Biochemist: The target is a bacterial DUF5615 domain-containing protein, and the site mixes exposed hydrophobic side chains with many arginines and several acids. How does a small helical binder cover the greasy parts while accommodating the charges?

Target: MKIKLDENMPAGLVKVLGNLGHDVVPVPDEGLGGRGDLEIWEAAQRVGRFLITQDLDFSDVYRYKPGTHNGIMVVRLRSPGRLALLEKVREIFQTEDTSKWRGSFIVLTDRKIRIRTPQAANAEN

Starting binder: QRRLEDFESGDELFWYFFDAVMRGDRRNRRLLDRVFDASDSFDDRPDDRARMFEALLRIAAAQ

Backbone model:
Amino acid sequence: MKIKLDENMPAGLVKVLGNLGHDVVPVPDEGLGGRGDLEIWEAAQRVGRFLITQDLDFSDVYRYKPGTHNGIMVVRLRSPGRLALLEKVREIFQTEDTSKWRGSFIVLTDRKIRIRTPQAANAEN
Amino acid sequence: QRRLEDFESGDELFWYFFDAVMRGDRRNRRLLDRVFDASDSFDDRPDDRARMFEALLRIAAAQ
């Protein structure tokens, strides 16, 4: 799967997820504060990348509707150190079937992964 | 309207509150954070789940 890591994700995930067979782009060298989020998003969509981030702005499902993008995972750990983030994301990629994540909105907390697929979002309409 | 026993799983409960935030004030990042923080307790002991459910209802009503 093609993956974009937001700048607040640990760089070690590039190698870890790459070893699992994913095409992972590390935190871009942007130098653009608030404008960096828009450029990160547009770059990810242009190449068809799944986005992994800690930024709650990407939880706005009216702005980022499931099925209209390449997938979003918002990671919210209570103690988000580099090791904790790396271990949690690695564990989830090793144990979950990632083939259904395209276009989905995903929330990852310390104890749970929760997925809203495009199909589930459409059924609620 | 909905009662705690109407939910079959913690995931259903999570999406209920998540959707309530999205229909209400989507910019209320503190409420959304509280839903995310509480979500790990949704499948815990019934007493903890009930307390979290009531707390989230009160916070949402204060909006």

Structural biologist: Structures and outcomes here are all computed, with changes in binding judged from a predicted interface score rather than by experiment. Initially, the binder's first helix lays F14, W15, F18 and M22 across target V107, R114, F105, V61 and Y62. Its second helix sets F36 against target L56, R76 and V107, and D40 beside the loop following target T109. Each mutant is compared with the parent, the best design so far.

Biochemist: What happens with L32H and F36W, in the binder's second helix?

Structural biologist: The mutant ranks worse. H32 touches target L56 more than the leucine does, and W36 keeps the phenylalanine's partners while reaching target T109. However, binder R29 loses its salt bridge to target D57, and binder S39 its hydrogen bond to target R114. The larger ring may shift the helix, though either edit could be responsible.

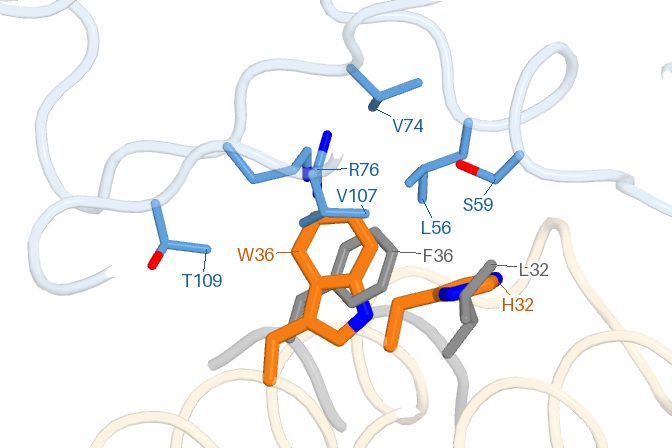
L32H and F36W near target L56, R76, V107 and T109, with old side chains gray, new ones orange and target residues blue. Here and below, any dashes link polar atoms that lie close in one sampled model; only those that persist from model to model count as bonds in the text.

Biochemist: And R26F, early in that helix?

Structural biologist: It is expected to hurt. R26 lies against target Y62 and forms a salt bridge with target D60, whereas F26 finds no lasting partner. A phenyl ring cannot replace that charge pairing, which probably explains the loss.

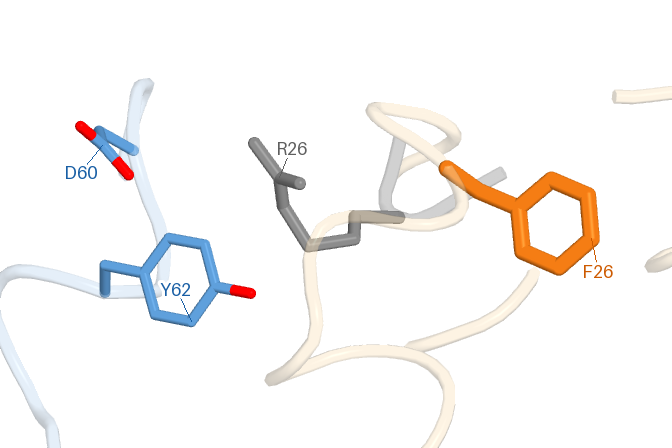
R26F with target D60 and Y62.

Biochemist: What about F18K in the first helix?

Structural biologist: That ranks far worse. F18 covers target V61 and F105. Lysine keeps F105 and hydrogen bonds to the backbone of target S59, but leaves V61 and brings a positive charge near target R116. Lost hydrophobic cover and repulsion are both plausible costs.

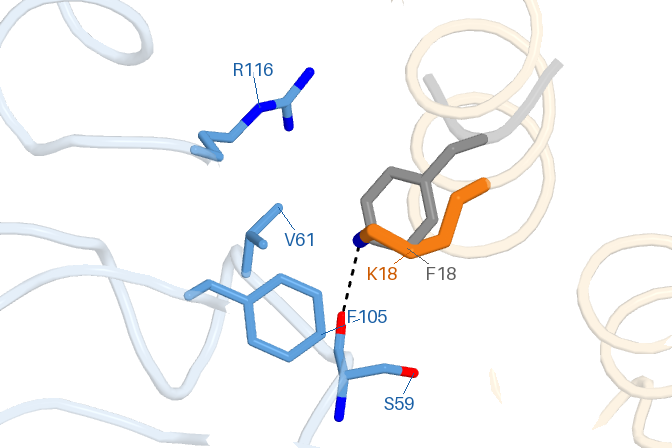
F18K among target S59, V61, F105 and R116.

Biochemist: Suppose each helix gets a histidine, M22H and F36H.

Structural biologist: The score is essentially unchanged, so the parent stays. H22 keeps target D60 and Y62, gives up V61 and hydrogen bonds to the S59 backbone. H36 holds target R76 and V107 but not L56. Both rings may be passable substitutes, or one edit may offset the other.

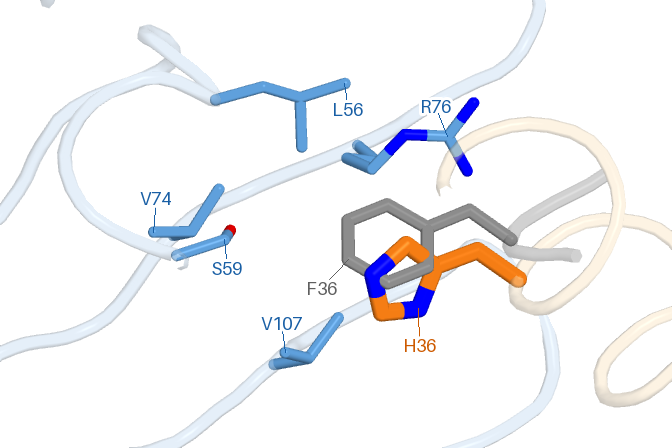
F36H near target L56, R76 and V107.

Biochemist: How does D25P fare, in the loop between those helices?

Structural biologist: It ranks better and becomes the parent. Neither residue has a steady hold on the target, so the effect looks indirect: proline restricts the backbone and may help set the turn. Nearby, binder R29 switches its salt bridge from target D57 to D60.

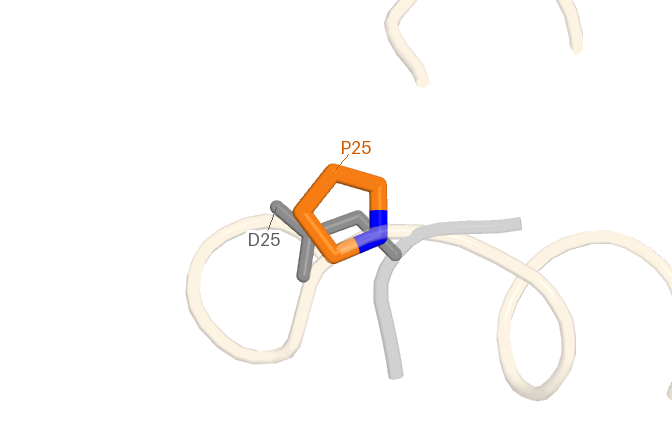
D25P, with no target residue close enough to draw.

Biochemist: Then N28T with D33T, in the second helix?

Structural biologist: The pair is predicted to stabilize the complex, and both carry forward. Position 28 makes no lasting target contact either way. D33 has a salt bridge to target R76, while T33 only grazes R76 and L56 here. Binder S39 gains a hydrogen bond to target R114, but the contacts do not clearly explain the improvement or say which edit supplies it.

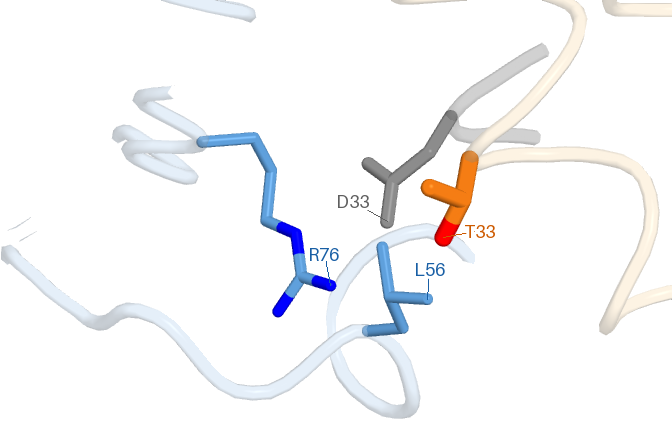
D33T beside target L56 and R76.

Biochemist: What do L32V and D40N do in the same helix?

Structural biologist: Together they are inferior by the score. Valine loses the leucine's faint contact with target L56 and S59. D40 forms a salt bridge with target R78 and hydrogen bonds to T109 and the backbone from D110 to K112. N40 keeps part of this network, but not R78 or K112. A carboxylate may suit that basic loop better, though the edits are not separated.

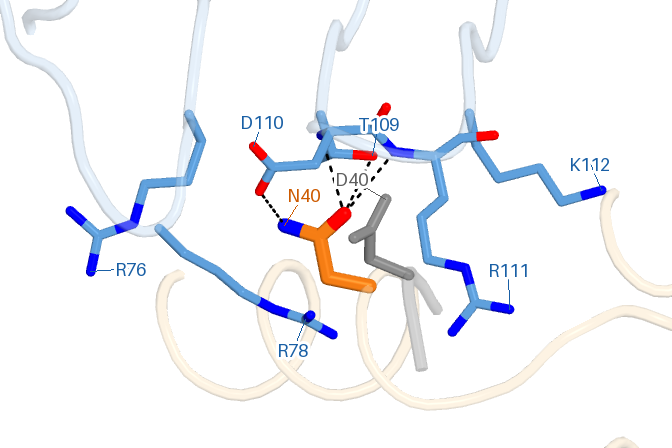
D40N with target R78 and T109 through K112.

Biochemist: And R29A, also in the second helix?

Structural biologist: It ranks far worse. In the parent, R29 rests against target D60 and pairs with its charge, which alanine cannot do. The mutant's placement is too uncertain to read contacts from, so blaming that lost bridge is an inference.

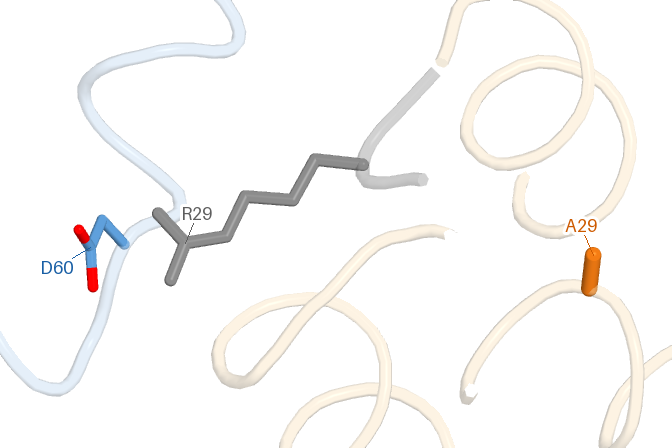
R29A near target D60, with the mutant laid onto the parent's pose.

Biochemist: How about M22I in the first helix with D40Q in the second?

Structural biologist: These are expected to hurt badly. I22 touches target Y62, as methionine does. Q40 hydrogen bonds to the target's D110 but loses the R78 salt bridge and the bonds to the loop backbone. Glutamine may be too long for that network, although the branched isoleucine could also contribute.

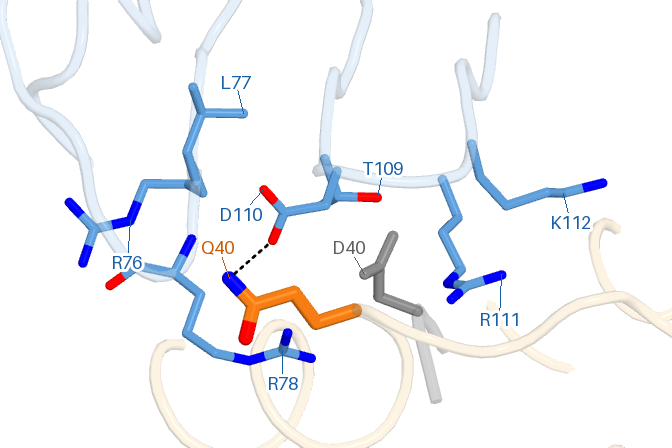
D40Q near target R78 and T109 through K112.

Biochemist: What of D11N in the first helix and D37E in the second?

Structural biologist: This mutant is superior by the score and becomes the parent. N11 gives up the aspartate's salt bridge and merely brushes target R114, while position 37 hardly reaches target R78 with either acid. Binder M22 gains contact with target D60. Glutamate generally favors helices more than aspartate, but the contacts leave the gain unexplained.

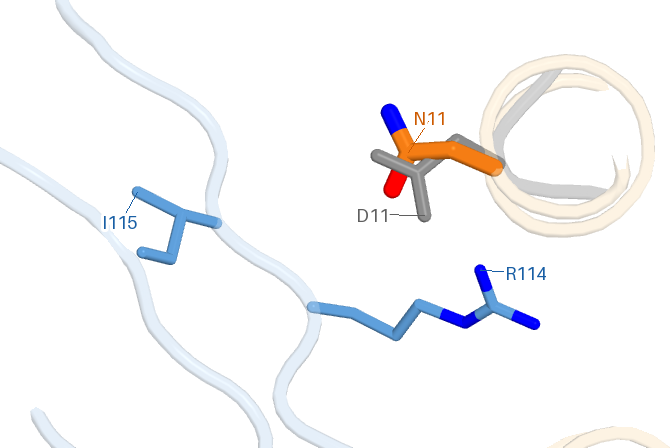
D11N beside target R114 and I115.

Biochemist: What comes of M22A and R23G, at the end of the first helix?

Structural biologist: They are predicted to destabilize the complex greatly. A22 keeps target Y62 but loses D60, and glycine removes the salt bridge from R23 to target E124. Glycine can also loosen a helix, so lost contacts and added flexibility may share the blame.

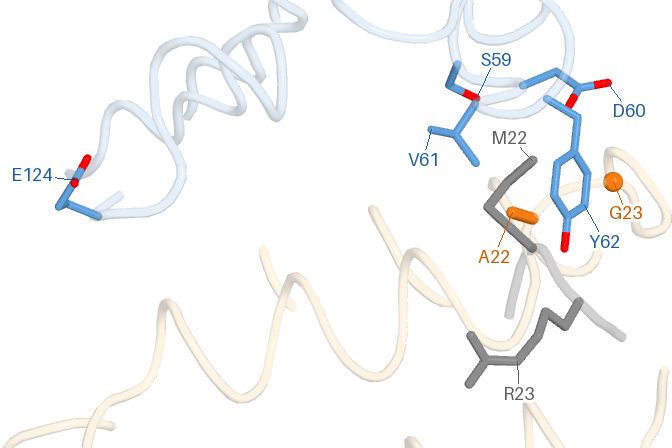
M22A and R23G with target D60, Y62 and E124.

Biochemist: And S39D, late in the second helix?

Structural biologist: It ranks about level, and is not kept. Serine hydrogen bonds to target R114, while aspartate forms salt bridges with target R114 and K112. Both keep a backbone bond to K112. Neighboring binder D40 loses its bond to the K112 backbone, which may cancel the benefit.

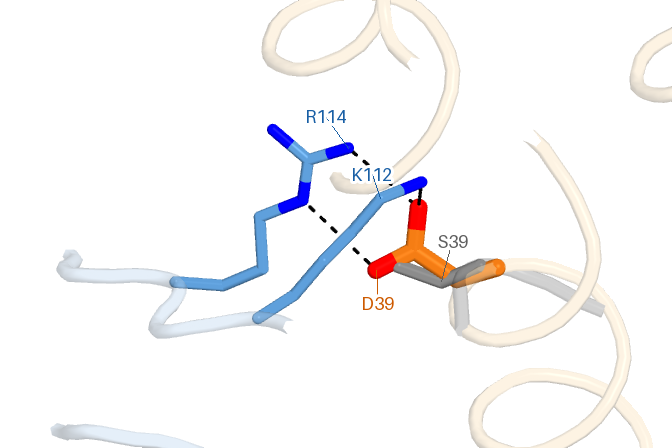
S39D with target K112 and R114.

Biochemist: What about F36I with D48E, the latter in the third helix?

Structural biologist: The mutant is far inferior by the score. I36 retains target R76 and V107 but loses L56, and position 48 has no persistent target contact with either acid. Binder T33 also loses a hydrogen bond it makes to target R76 in this parent. Isoleucine may fit poorly, but this pair cannot apportion the cost.

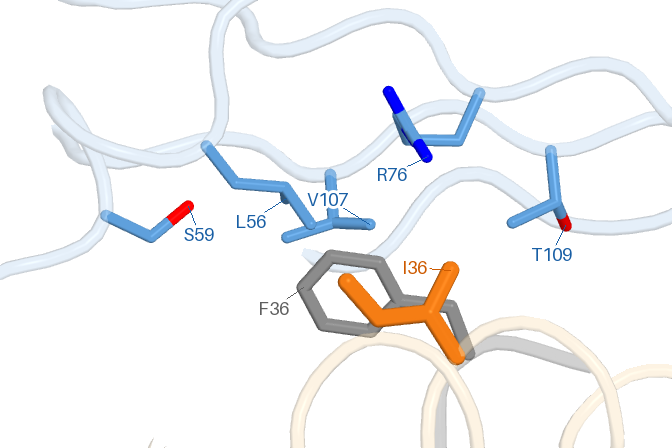
F36I near target L56, R76 and V107.

Biochemist: How does E37Q do in the second helix?

Structural biologist: It ranks worse. E37 only skims target R78, whereas Q37 hydrogen bonds to it through the binder backbone. Meanwhile, binder S39 trades its bonds to target K112 and R114 for a backbone bond to R114. Negative charge may be useful near this basic patch even without a firm bridge.

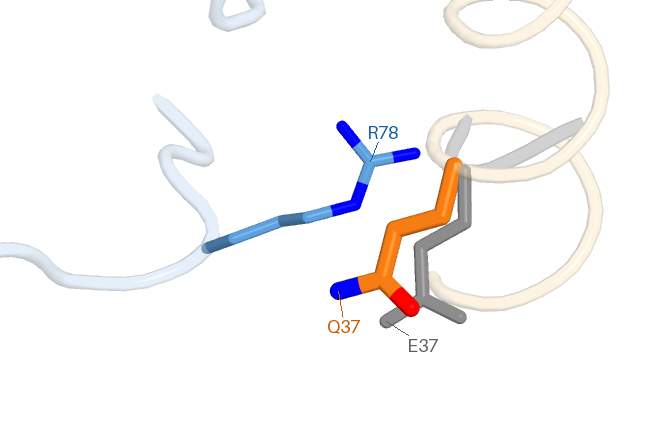
E37Q beside target R78.

Biochemist: And F14Y in the first helix, together with D40N?

Structural biologist: That combination is expected to hurt. Y14 stays against target R114 but leaves V107, perhaps because the hydroxyl suits that nonpolar spot poorly. N40 keeps much of the aspartate's network, yet again loses the target's K112 backbone. This fits a preference for aspartate without isolating it.

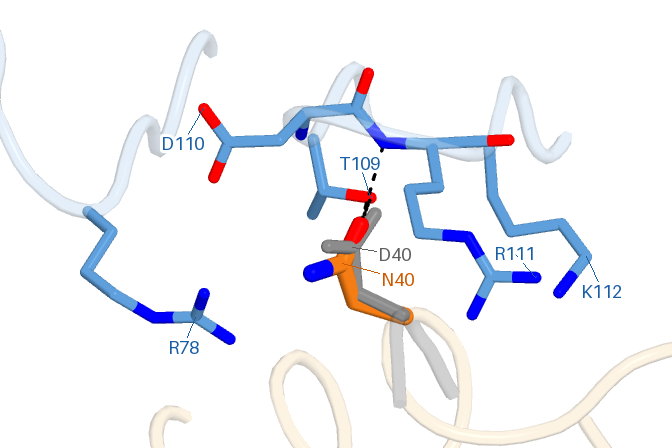
D40N with target R78 and T109 through K112.

Biochemist: What does F36I do alone?

Structural biologist: It is inferior by the score, though less so than with D48E, suggesting that edit adds a cost. Target L56 again drops out of contact. But H36 also loses L56 in a mutant that ranks level, so the likelier issue is shape: a flat ring may sit against target R76 and V107 better than a branched chain.

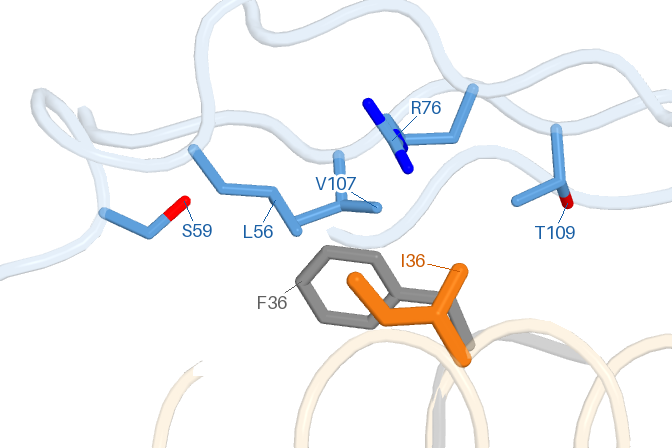
F36I with target L56, R76, V107 and T109.

Biochemist: And R29A on the present parent?

Structural biologist: It is predicted to destabilize the complex, less severely than before. The salt bridge to target D60 disappears, A29 scarcely reaches target L56, and binder M22 loses target Y62. The arginine seems to steady this edge of the interface.

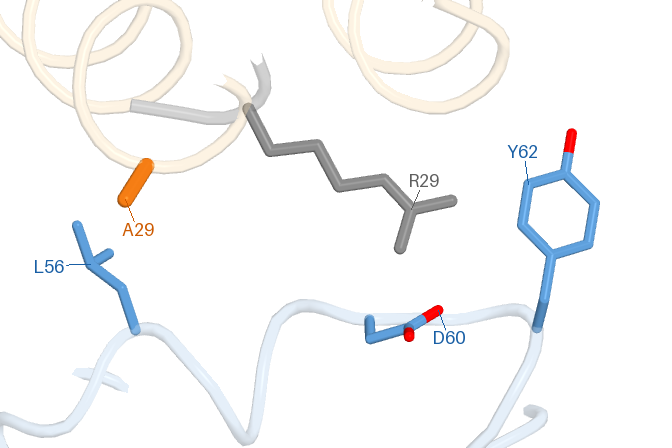
R29A near target L56, D60 and Y62.

Biochemist: What about F18W in the first helix and R30L in the second?

Structural biologist: The pair ranks much worse. W18 keeps target S59 and F105 but exchanges V61 for V107, which binder F14 then loses. L30 lacks even the arginine's slight contact with target L56. Tryptophan may crowd its neighbor, though R30L could matter too.

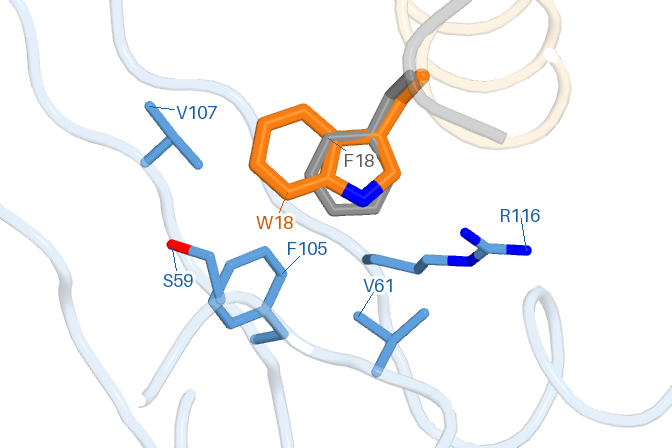
F18W among target S59, V61, F105 and V107.

Biochemist: And M22Q alone, in the first helix?

Structural biologist: It is expected to hurt a great deal. Q22 keeps target Y62, adds V61 and hydrogen bonds to the S59 backbone, but loses D60. H22 makes that same bond while keeping D60, in a mutant that ranks level. Polarity alone therefore seems an incomplete explanation, and fitting against both D60 and Y62 may matter more.

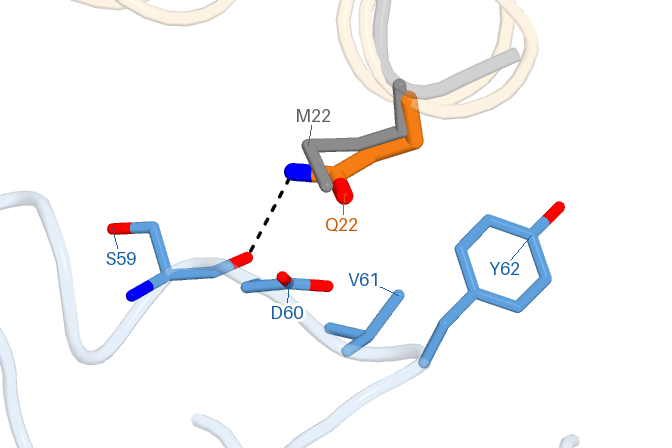
M22Q with target S59, D60, V61 and Y62.

Biochemist: Which design comes out best overall?

Structural biologist: The one carrying D11N, D25P, N28T, D33T and D37E. It ranks far better than the start, with a confidently predicted interface.

Final binder: QRRLEDFESGNELFWYFFDAVMRGPRRTRRLLTRVFEASDSFDDRPDDRARMFEALLRIAAAQ

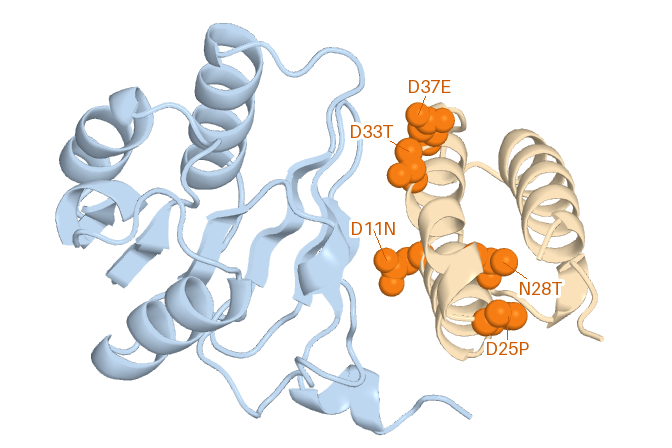
The whole final complex, with the target pale blue, the binder pale orange and side chains that differ from the start as orange spheres.

Biochemist: So what does this target want from a binder?

Structural biologist: The predictions favor an aromatic center with matched charges around it. Binder F14, W15, F18 and F36 cover target V61, F105, V107 and L56 and the adjoining arginines, while M22 fits against target D60 and Y62. Phenylalanine is favored at 18 and 36, although histidine at 22 and 36 is tolerated as a pair. W15 is never varied, so its case rests on contacts alone.

Around that center, they favor binder R29 opposite target D60, arginine at 26, an acid at 37, and the short D40 bonding to the target's T109 to K112 loop. Binder D19 and R23 pair with target R116 and E124. The gains come at the margins, from proline in the turn and paired edits that actually give up salt bridges, so an extra charge pair is no guarantee of stronger predicted binding.

The predictions argue against lysine at 18, glutamine at 22, phenylalanine at 26, alanine at 29, isoleucine at 36 and glutamine at 37. More tentatively, since those edits come only in pairs, they discourage enlarging the central rings or replacing D40 with an amide.